Mutating a nanobody against a Streptomyces core-binding domain protein

The target is a core-binding (CB) domain-containing protein from Streptomyces rapamycinicus: MGPGLALSVFVTALSEKWPVLERHERAAEWLQIGLDLGRAPRTIDAYARGLSEFLLACERDGIDPEGANRSHVASFVGELRTQLPLPVR

The starting binder is a nanobody, numbered sequentially along its chain: QVQLVESGGGLVQAGGSLRLSCAASGRTSSILAMGWFRQAPGKERESVAAIVWSSGTAHYADSVKGRFTISRDNSKNTVYLQMNSLKPEDTAVYYCAAGDKNTDSIENFFPYWGQGTQVTVSS

The predicted pose of the binder on its target:
Amino acid sequence: MGPGLALSVFVTALSEKWPVLERHERAAEWLQIGLDLGRAPRTIDAYARGLSEFLLACERDGIDPEGANRSHVASFVGELRTQLPLPVR
Amino acid sequence: QVQLVESGGGLVQAGGSLRLSCAASGRTSSILAMGWFRQAPGKERESVAAIVWSSGTAHYADSVKGRFTISRDNSKNTVYLQMNSLKPEDTAVYYCAAGDKNTDSIENFFPYWGQGTQVTVSS
């Protein structure tokens, strides 16, 4: 079965679960790229949670997450990857 | 782990209506969506409609928009497909499916399927 309605309904479910992503277009685009590249839904869900927590903290502190340089974003993404199960051993 | 049981199929004349039901049971806590798919003889299975379980937000294939309505009853773990203005082209086996975030790819997002219910629309 192709990704047609499955992709649409999954994206909708993520947006409703973590609404801050709708306010941050680049983060939403990054997650969509992961989906298009075939990353597992559970991996994208975990990334969405971590990004949402980061973005909410940025909003509360008055920090522009796109103004936070790319090394901060890359470090945060790197920490998410080490916290998520990967094929190891 | 999740069982899906469809009902409501049958024979109806073109222009008529049918309502399909699908009851889910088992380990439903990871289910994000439920949907209806159909397969006509000699054709590939195609998506018809899907609903986000928590909010009730619905998605439809273009071929059924305005004629079919998907809805859900969370208290009964049941999804419905109201089919109006039926056409002979809607003749198919209709399958209920449940989508789970704990799958390996978006192509396998719907790992749970019912056995199907026949809908036949005569002209």

All structures and binding effects here are computed predictions, not measurements.

1. Problem: Indicate whether S55K with I106F raises, lowers or preserves predicted binding. Solution: It lowers it, so the starting design remains the current lead. Binder Ser55 in CDR2 hydrogen-bonds to target Glu16, while Ile106 in CDR3 rests against target Ala6, Leu7 and Phe10. The variant cannot be placed reliably, and either larger side chain could be responsible.

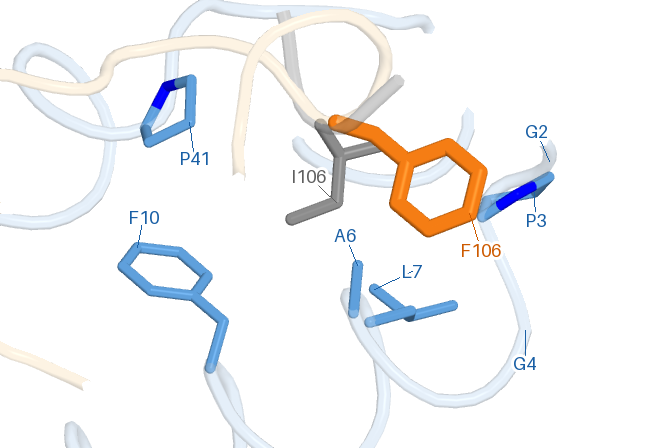
I106F overlaid on the earlier pose near target Ala6, Leu7 and Phe10, with the old side chain gray, the new one orange and target residues blue. Dashes in these pictures mark polar contacts in a single prediction; only those that persist from model to model count as bonds in the text.

2. Problem: How does L32Y in CDR1 look for predicted binding? Solution: Unremarkable, with little change, and it is not kept. Leucine contacts target Phe10 and Ala13; tyrosine keeps only Phe10. Binder Ile106 loses its hydrophobic partners, but new CDR3 contacts with target Leu7, Gly38 and Pro41 may compensate.

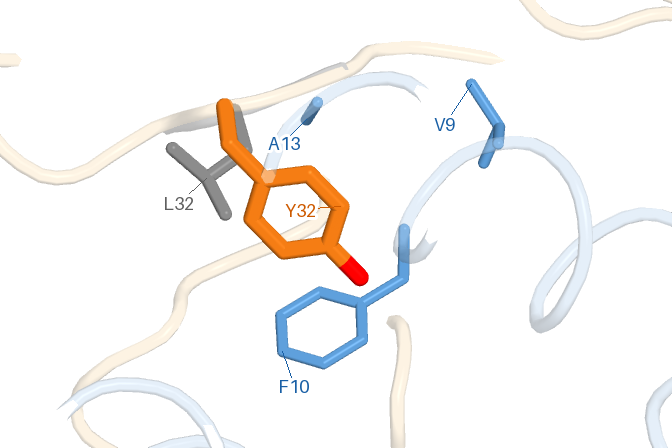
L32Y beside target Val9, Phe10 and Ala13.

3. Problem: Is S55Y with D104N a predicted upgrade? Solution: No, a downgrade, and both are dropped. The variant replaces the serine bonded to target Glu16 and neutralizes a CDR3 aspartate that grazes target Ala40 and Pro41. No dependable pose emerges to show which matters.

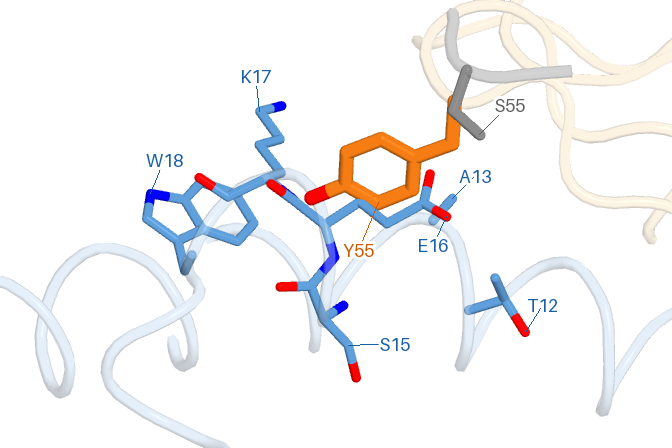
S55Y overlaid on the earlier pose near target Glu16 and Lys17.

4. Problem: Does the I106L variant enhance predicted binding? Solution: No, binding is essentially unaltered, and isoleucine stays. Leucine keeps target Leu7 and Phe10 and trades Ala6 for Pro41, suggesting that this hydrophobic patch accepts either shape.

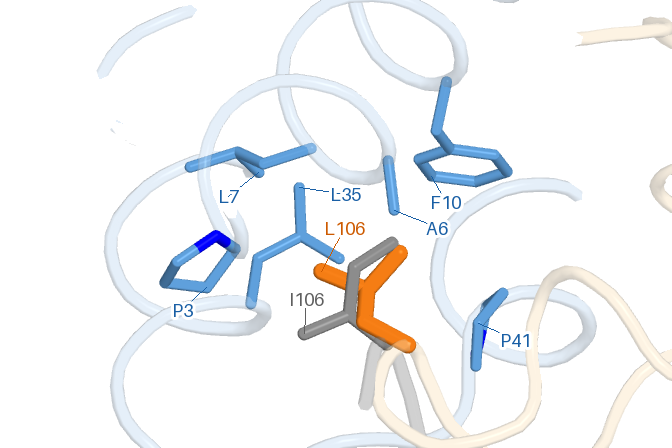
I106L among target Ala6, Leu7, Phe10 and Pro41.

5. Problem: Determine whether the F110H variant retains, exceeds or falls short of the current lead's predicted binding. Solution: It falls short and is discarded. Phe110 in CDR3 lies against target Ala6. The histidine variant has no trustworthy pose, but a polar ring plausibly suits that methyl group less well.

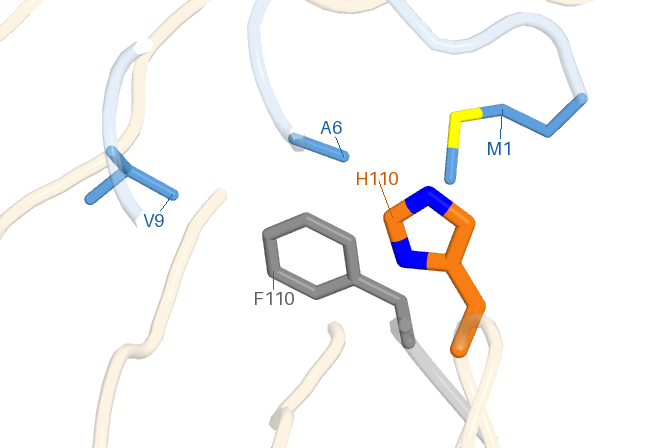
F110H overlaid on the earlier pose near target Met1, Ala6 and Val9.

6. Problem: Indicate whether K101P in CDR3 raises, lowers or preserves predicted binding. Solution: It raises it, and the variant becomes the current lead. Lysine forms a salt bridge with target Asp45 but sits near the like-charged target Lys17. Proline gives up both and keeps the backbone hydrogen bond to target Arg42, while binder Thr103 gains contact with target Pro41. Less repulsion and a stiffer loop may outweigh the lost bridge.

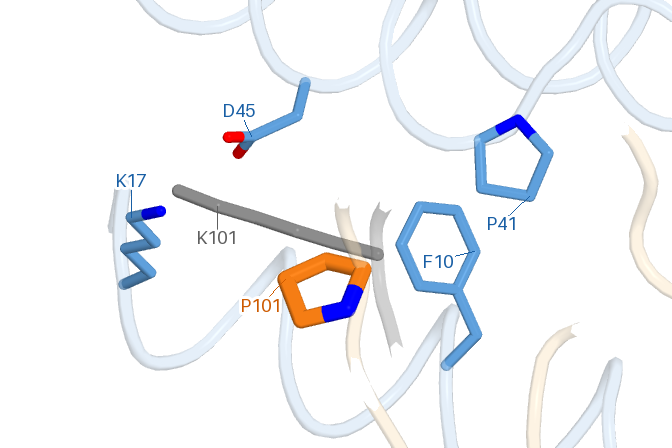
K101P with target Phe10, Lys17, Pro41 and Asp45.

7. Problem: How does S105T in CDR3 look for predicted binding? Solution: Much the same, so it is not adopted. Either residue only brushes target Pro41, apparently leaving the added methyl little to do. New contacts elsewhere, with target Ser8 and Val9, bring no clear benefit.

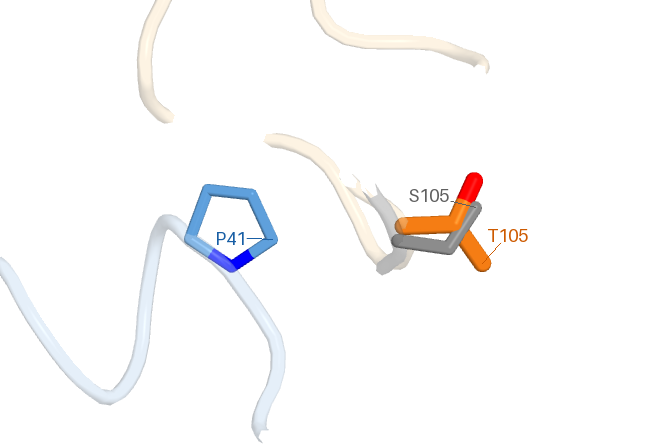
S105T beside target Pro41.

8. Problem: Is D104W a predicted upgrade? Solution: No, a large downgrade, and aspartate stays. Here it only skims target Ala40, Pro41 and Arg42, and the tryptophan variant finds no reliable pose. Such light contacts do not explain the drop, though losing a negative charge near the arginine might.

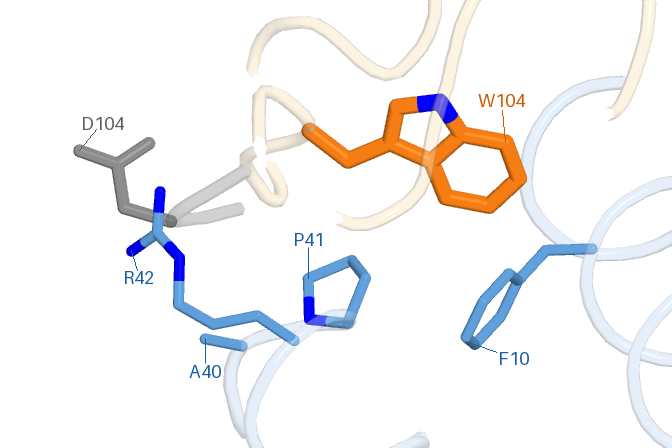
D104W overlaid on the earlier pose near target Ala40, Pro41 and Arg42.

9. Problem: Does the variant with N102E and F109M, both in CDR3, enhance predicted binding? Solution: No, it reduces binding and is set aside. Asn102 hydrogen-bonds to target Arg42, and Phe109 covers target Ala6, Val9 and Phe10. With both replaced and the pose uncertain, the loss cannot be assigned to either.

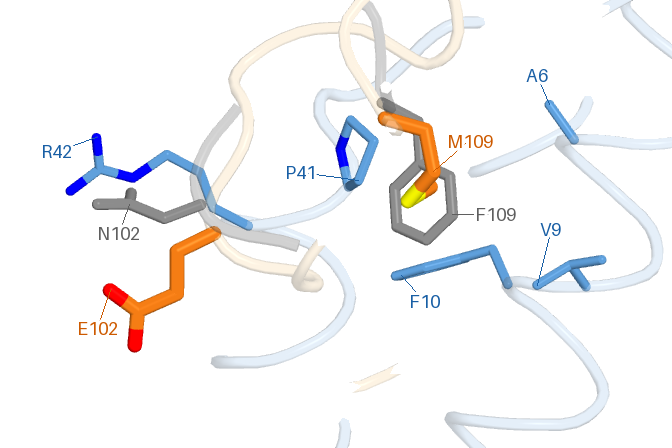
F109M and N102E with target Ala6, Val9, Phe10 and Arg42.

10. Problem: Determine whether the S54E variant in CDR2 retains, exceeds or falls short of the current lead's predicted binding. Solution: It exceeds it and takes over as the current lead. Serine lies at the fringe of target Glu16, and glutamate makes no lasting target contact, so the contacts leave this gain unexplained.

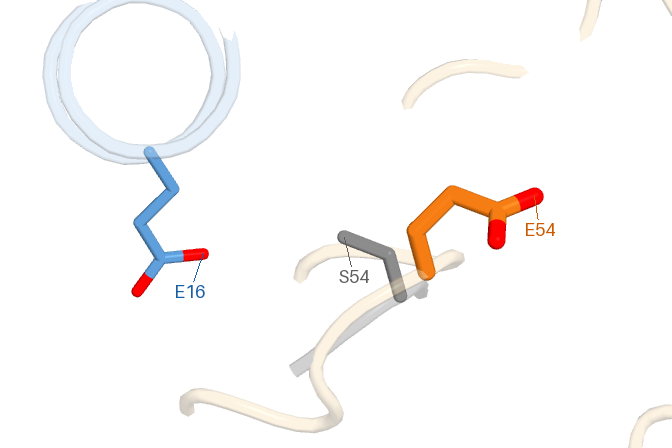
S54E near target Glu16.

11. Problem: Indicate whether N102G with T103R raises, lowers or preserves predicted binding. Solution: It lowers it, and neither is kept. Glycine loses the asparagine's hydrogen bond to target Arg42. Arginine at binder position 103 preserves the backbone bond to Arg42 but loses threonine's contact with target Pro41. Either loss could matter.

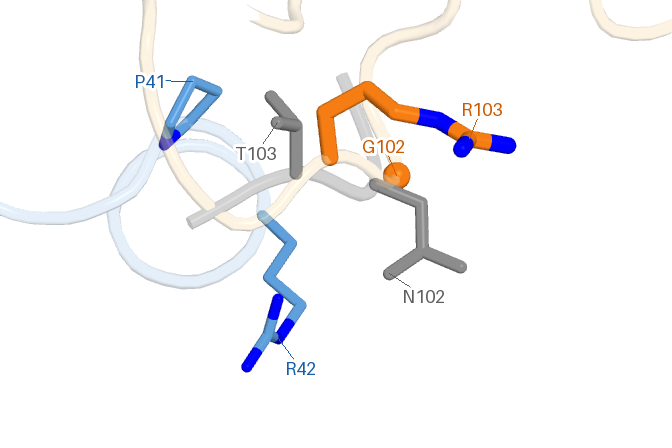
T103R and N102G beside target Pro41 and Arg42.

12. Problem: How does N102I with S105T look for predicted binding? Solution: Poor; binding deteriorates, and the current lead stands. Isoleucine cannot replace the side-chain hydrogen bond to target Arg42, and binder Thr103 loses its backbone bond there too. Thr105 still just grazes target Pro41. Since S105T alone changed little earlier, N102I is the likelier cause.

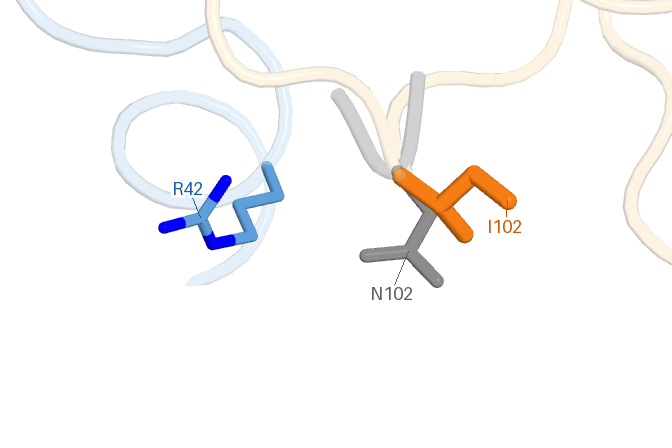
N102I beside target Arg42.

13. Problem: Is D104V a predicted upgrade? Solution: No, a steep downgrade that is not carried forward. In the current lead, Asp104 forms a salt bridge with target Arg42, whereas valine merely skirts target Gly38, Ala40 and Pro41. Binder Thr103 loses its backbone bond to Arg42, and binder Ala33 and Ala50 lose target Val9, suggesting that the bridge steadies the wider interface.

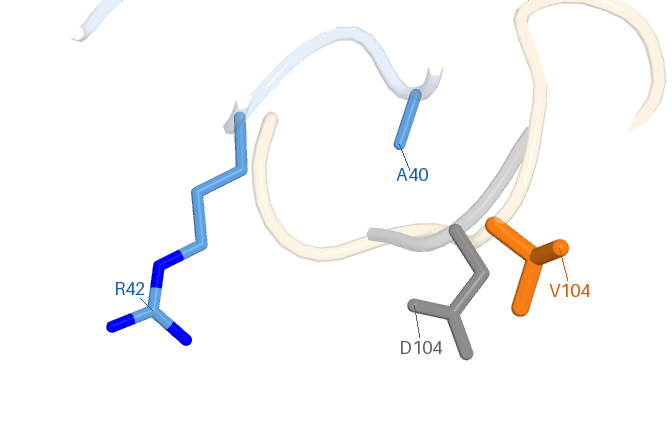
D104V near target Ala40 and Arg42.

14. Problem: Does the D104Y variant enhance predicted binding? Solution: No, it sharply reduces binding and is dropped. Tyrosine removes the charge that pairs with target Arg42, and no credible pose results. Small and large neutral replacements both fare badly, which points to charge more than size.

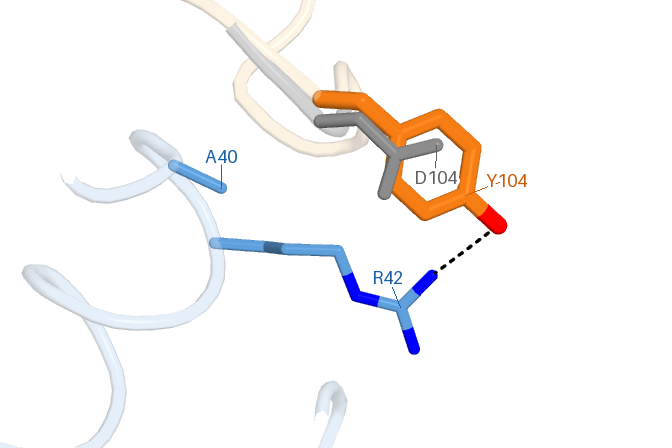
D104Y overlaid near target Ala40 and Arg42.

15. Problem: Determine whether the variant with T103V and S105T retains, exceeds or falls short of the current lead's predicted binding. Solution: It exceeds it, and both mutations enter the current lead. Valine keeps threonine's contact with target Pro41 and backbone bond to target Arg42, while position 105 stays peripheral. Binder Asn102 adds a backbone bond to Arg42, and framework Phe37 reaches target Met1. Swapping a hydroxyl for a methyl may suit the nonpolar proline, but T103V is not tested alone.

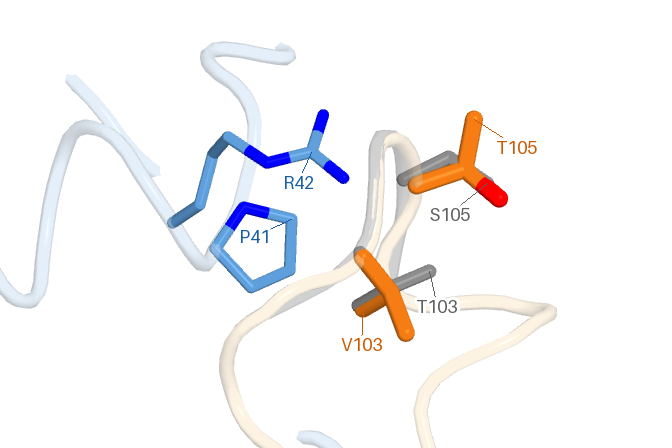
T103V and S105T beside target Pro41 and Arg42.

16. Problem: Indicate whether L32F with F109L raises, lowers or preserves predicted binding. Solution: It raises it, making this variant the current lead. Binder Phe32 adds target Val9 to leucine's Phe10 and Ala13 contacts. Binder Leu109 keeps target Ala6 and Phe10 and exchanges Val9 for Pro41. Binder Pro101 gains Phe10 and Phe110 gains Val9, although Ile106 loses Ala6 and Phe10. The hydrophobic surfaces may fit better overall, with the credit undivided between the mutations.

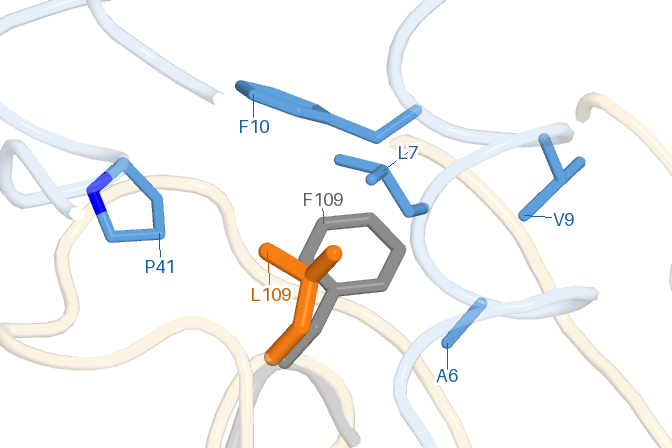
F109L among target Ala6, Val9, Phe10 and Pro41.

17. Problem: How does T57D in CDR2 with P101K look for predicted binding? Solution: Very poor; binding deteriorates greatly, and both are rejected. Thr57 contacts target Thr12 and hydrogen-bonds to target Glu16, whereas aspartate puts a like charge beside that glutamate. Lys101 loses proline's contact with target Phe10 and again approaches target Lys17, while binder Asn102 loses a hydrogen bond to target Arg42. Both repulsions may contribute.

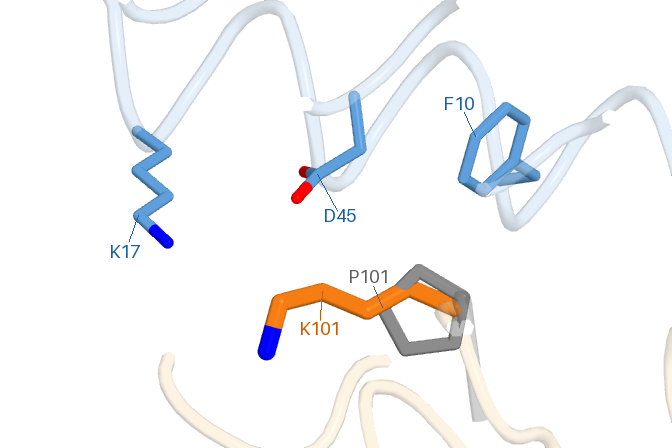
P101K with target Phe10, Lys17 and Asp45.

18. Problem: Is N102Y with T105L a predicted upgrade? Solution: No, a major downgrade, leaving the current lead unchanged. Tyrosine forfeits both the backbone and side-chain bonds that asparagine makes to target Arg42. Leu105, like threonine, hardly meets target Pro41, and binder Ile106 loses target Leu7. The missing hydrogen bonds are a likely cause, though the mutations are not separated.

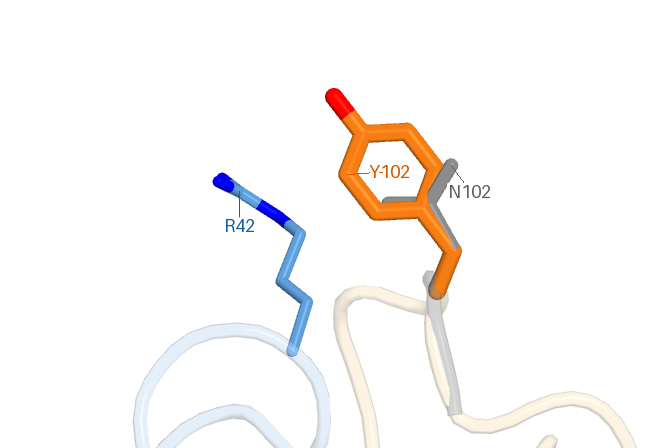
N102Y beside target Arg42.

19. Problem: Does the variant with H59F in CDR2 and V103D enhance predicted binding? Solution: No, it greatly reduces binding and is not kept. Phenylalanine maintains contact with target Leu5, Ser8 and Val9 and touches Thr12, but lacks histidine's hydrogen bond to it. Asp103 loses valine's hold on target Pro41 and Arg42, and binder Ala33 and Ala50 lose Val9. Either mutation could contribute.

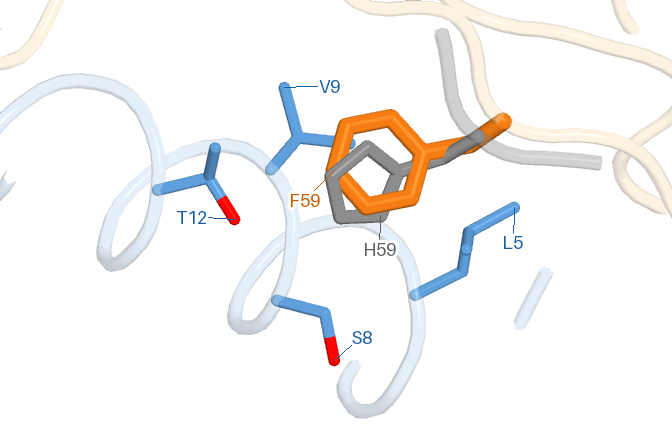
H59F among target Leu5, Ser8, Val9 and Thr12.

The best design carries L32F, S54E, K101P, T103V, S105T and F109L. It is predicted to bind far better than the starting nanobody, with moderate confidence in the modelled interface.

Its sequence is: QVQLVESGGGLVQAGGSLRLSCAASGRTSSIFAMGWFRQAPGKERESVAAIVWESGTAHYADSVKGRFTISRDNSKNTVYLQMNSLKPEDTAVYYCAAGDPNVDTIENLFPYWGQGTQVTVSS

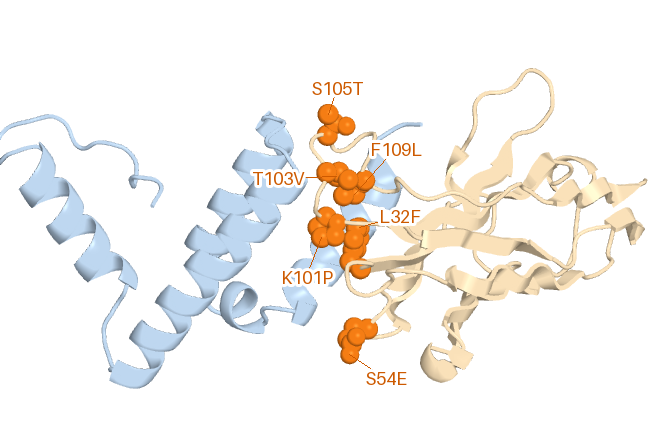
The final complex, with the target pale blue, the binder pale orange and side chains that differ from the start as orange spheres.

The predictions favor a binder that covers the target's helical Ala6, Leu7, Val9, Phe10 and Ala13 with hydrophobic side chains, here Phe32, Ile106, Leu109 and Phe110. Around target Pro41 and Arg42, they favor proline at binder position 101, a hydrogen-bonding asparagine at 102, a compact nonpolar valine at 103 and, most clearly, a negatively charged aspartate at 104. Binder Ser55, Thr57 and His59 supply hydrogen bonds to target Glu16 and Thr12 and appear worth keeping, although each is changed only alongside another mutation. Glu54 is favored without an evident contact, and position 105 accepts serine or threonine.

The predictions argue against neutral residues at binder position 104 and histidine at 110. Less directly, they disfavor replacing Asn102, bulk at 55, charge at 103, and like charges beside target Glu16 or Lys17.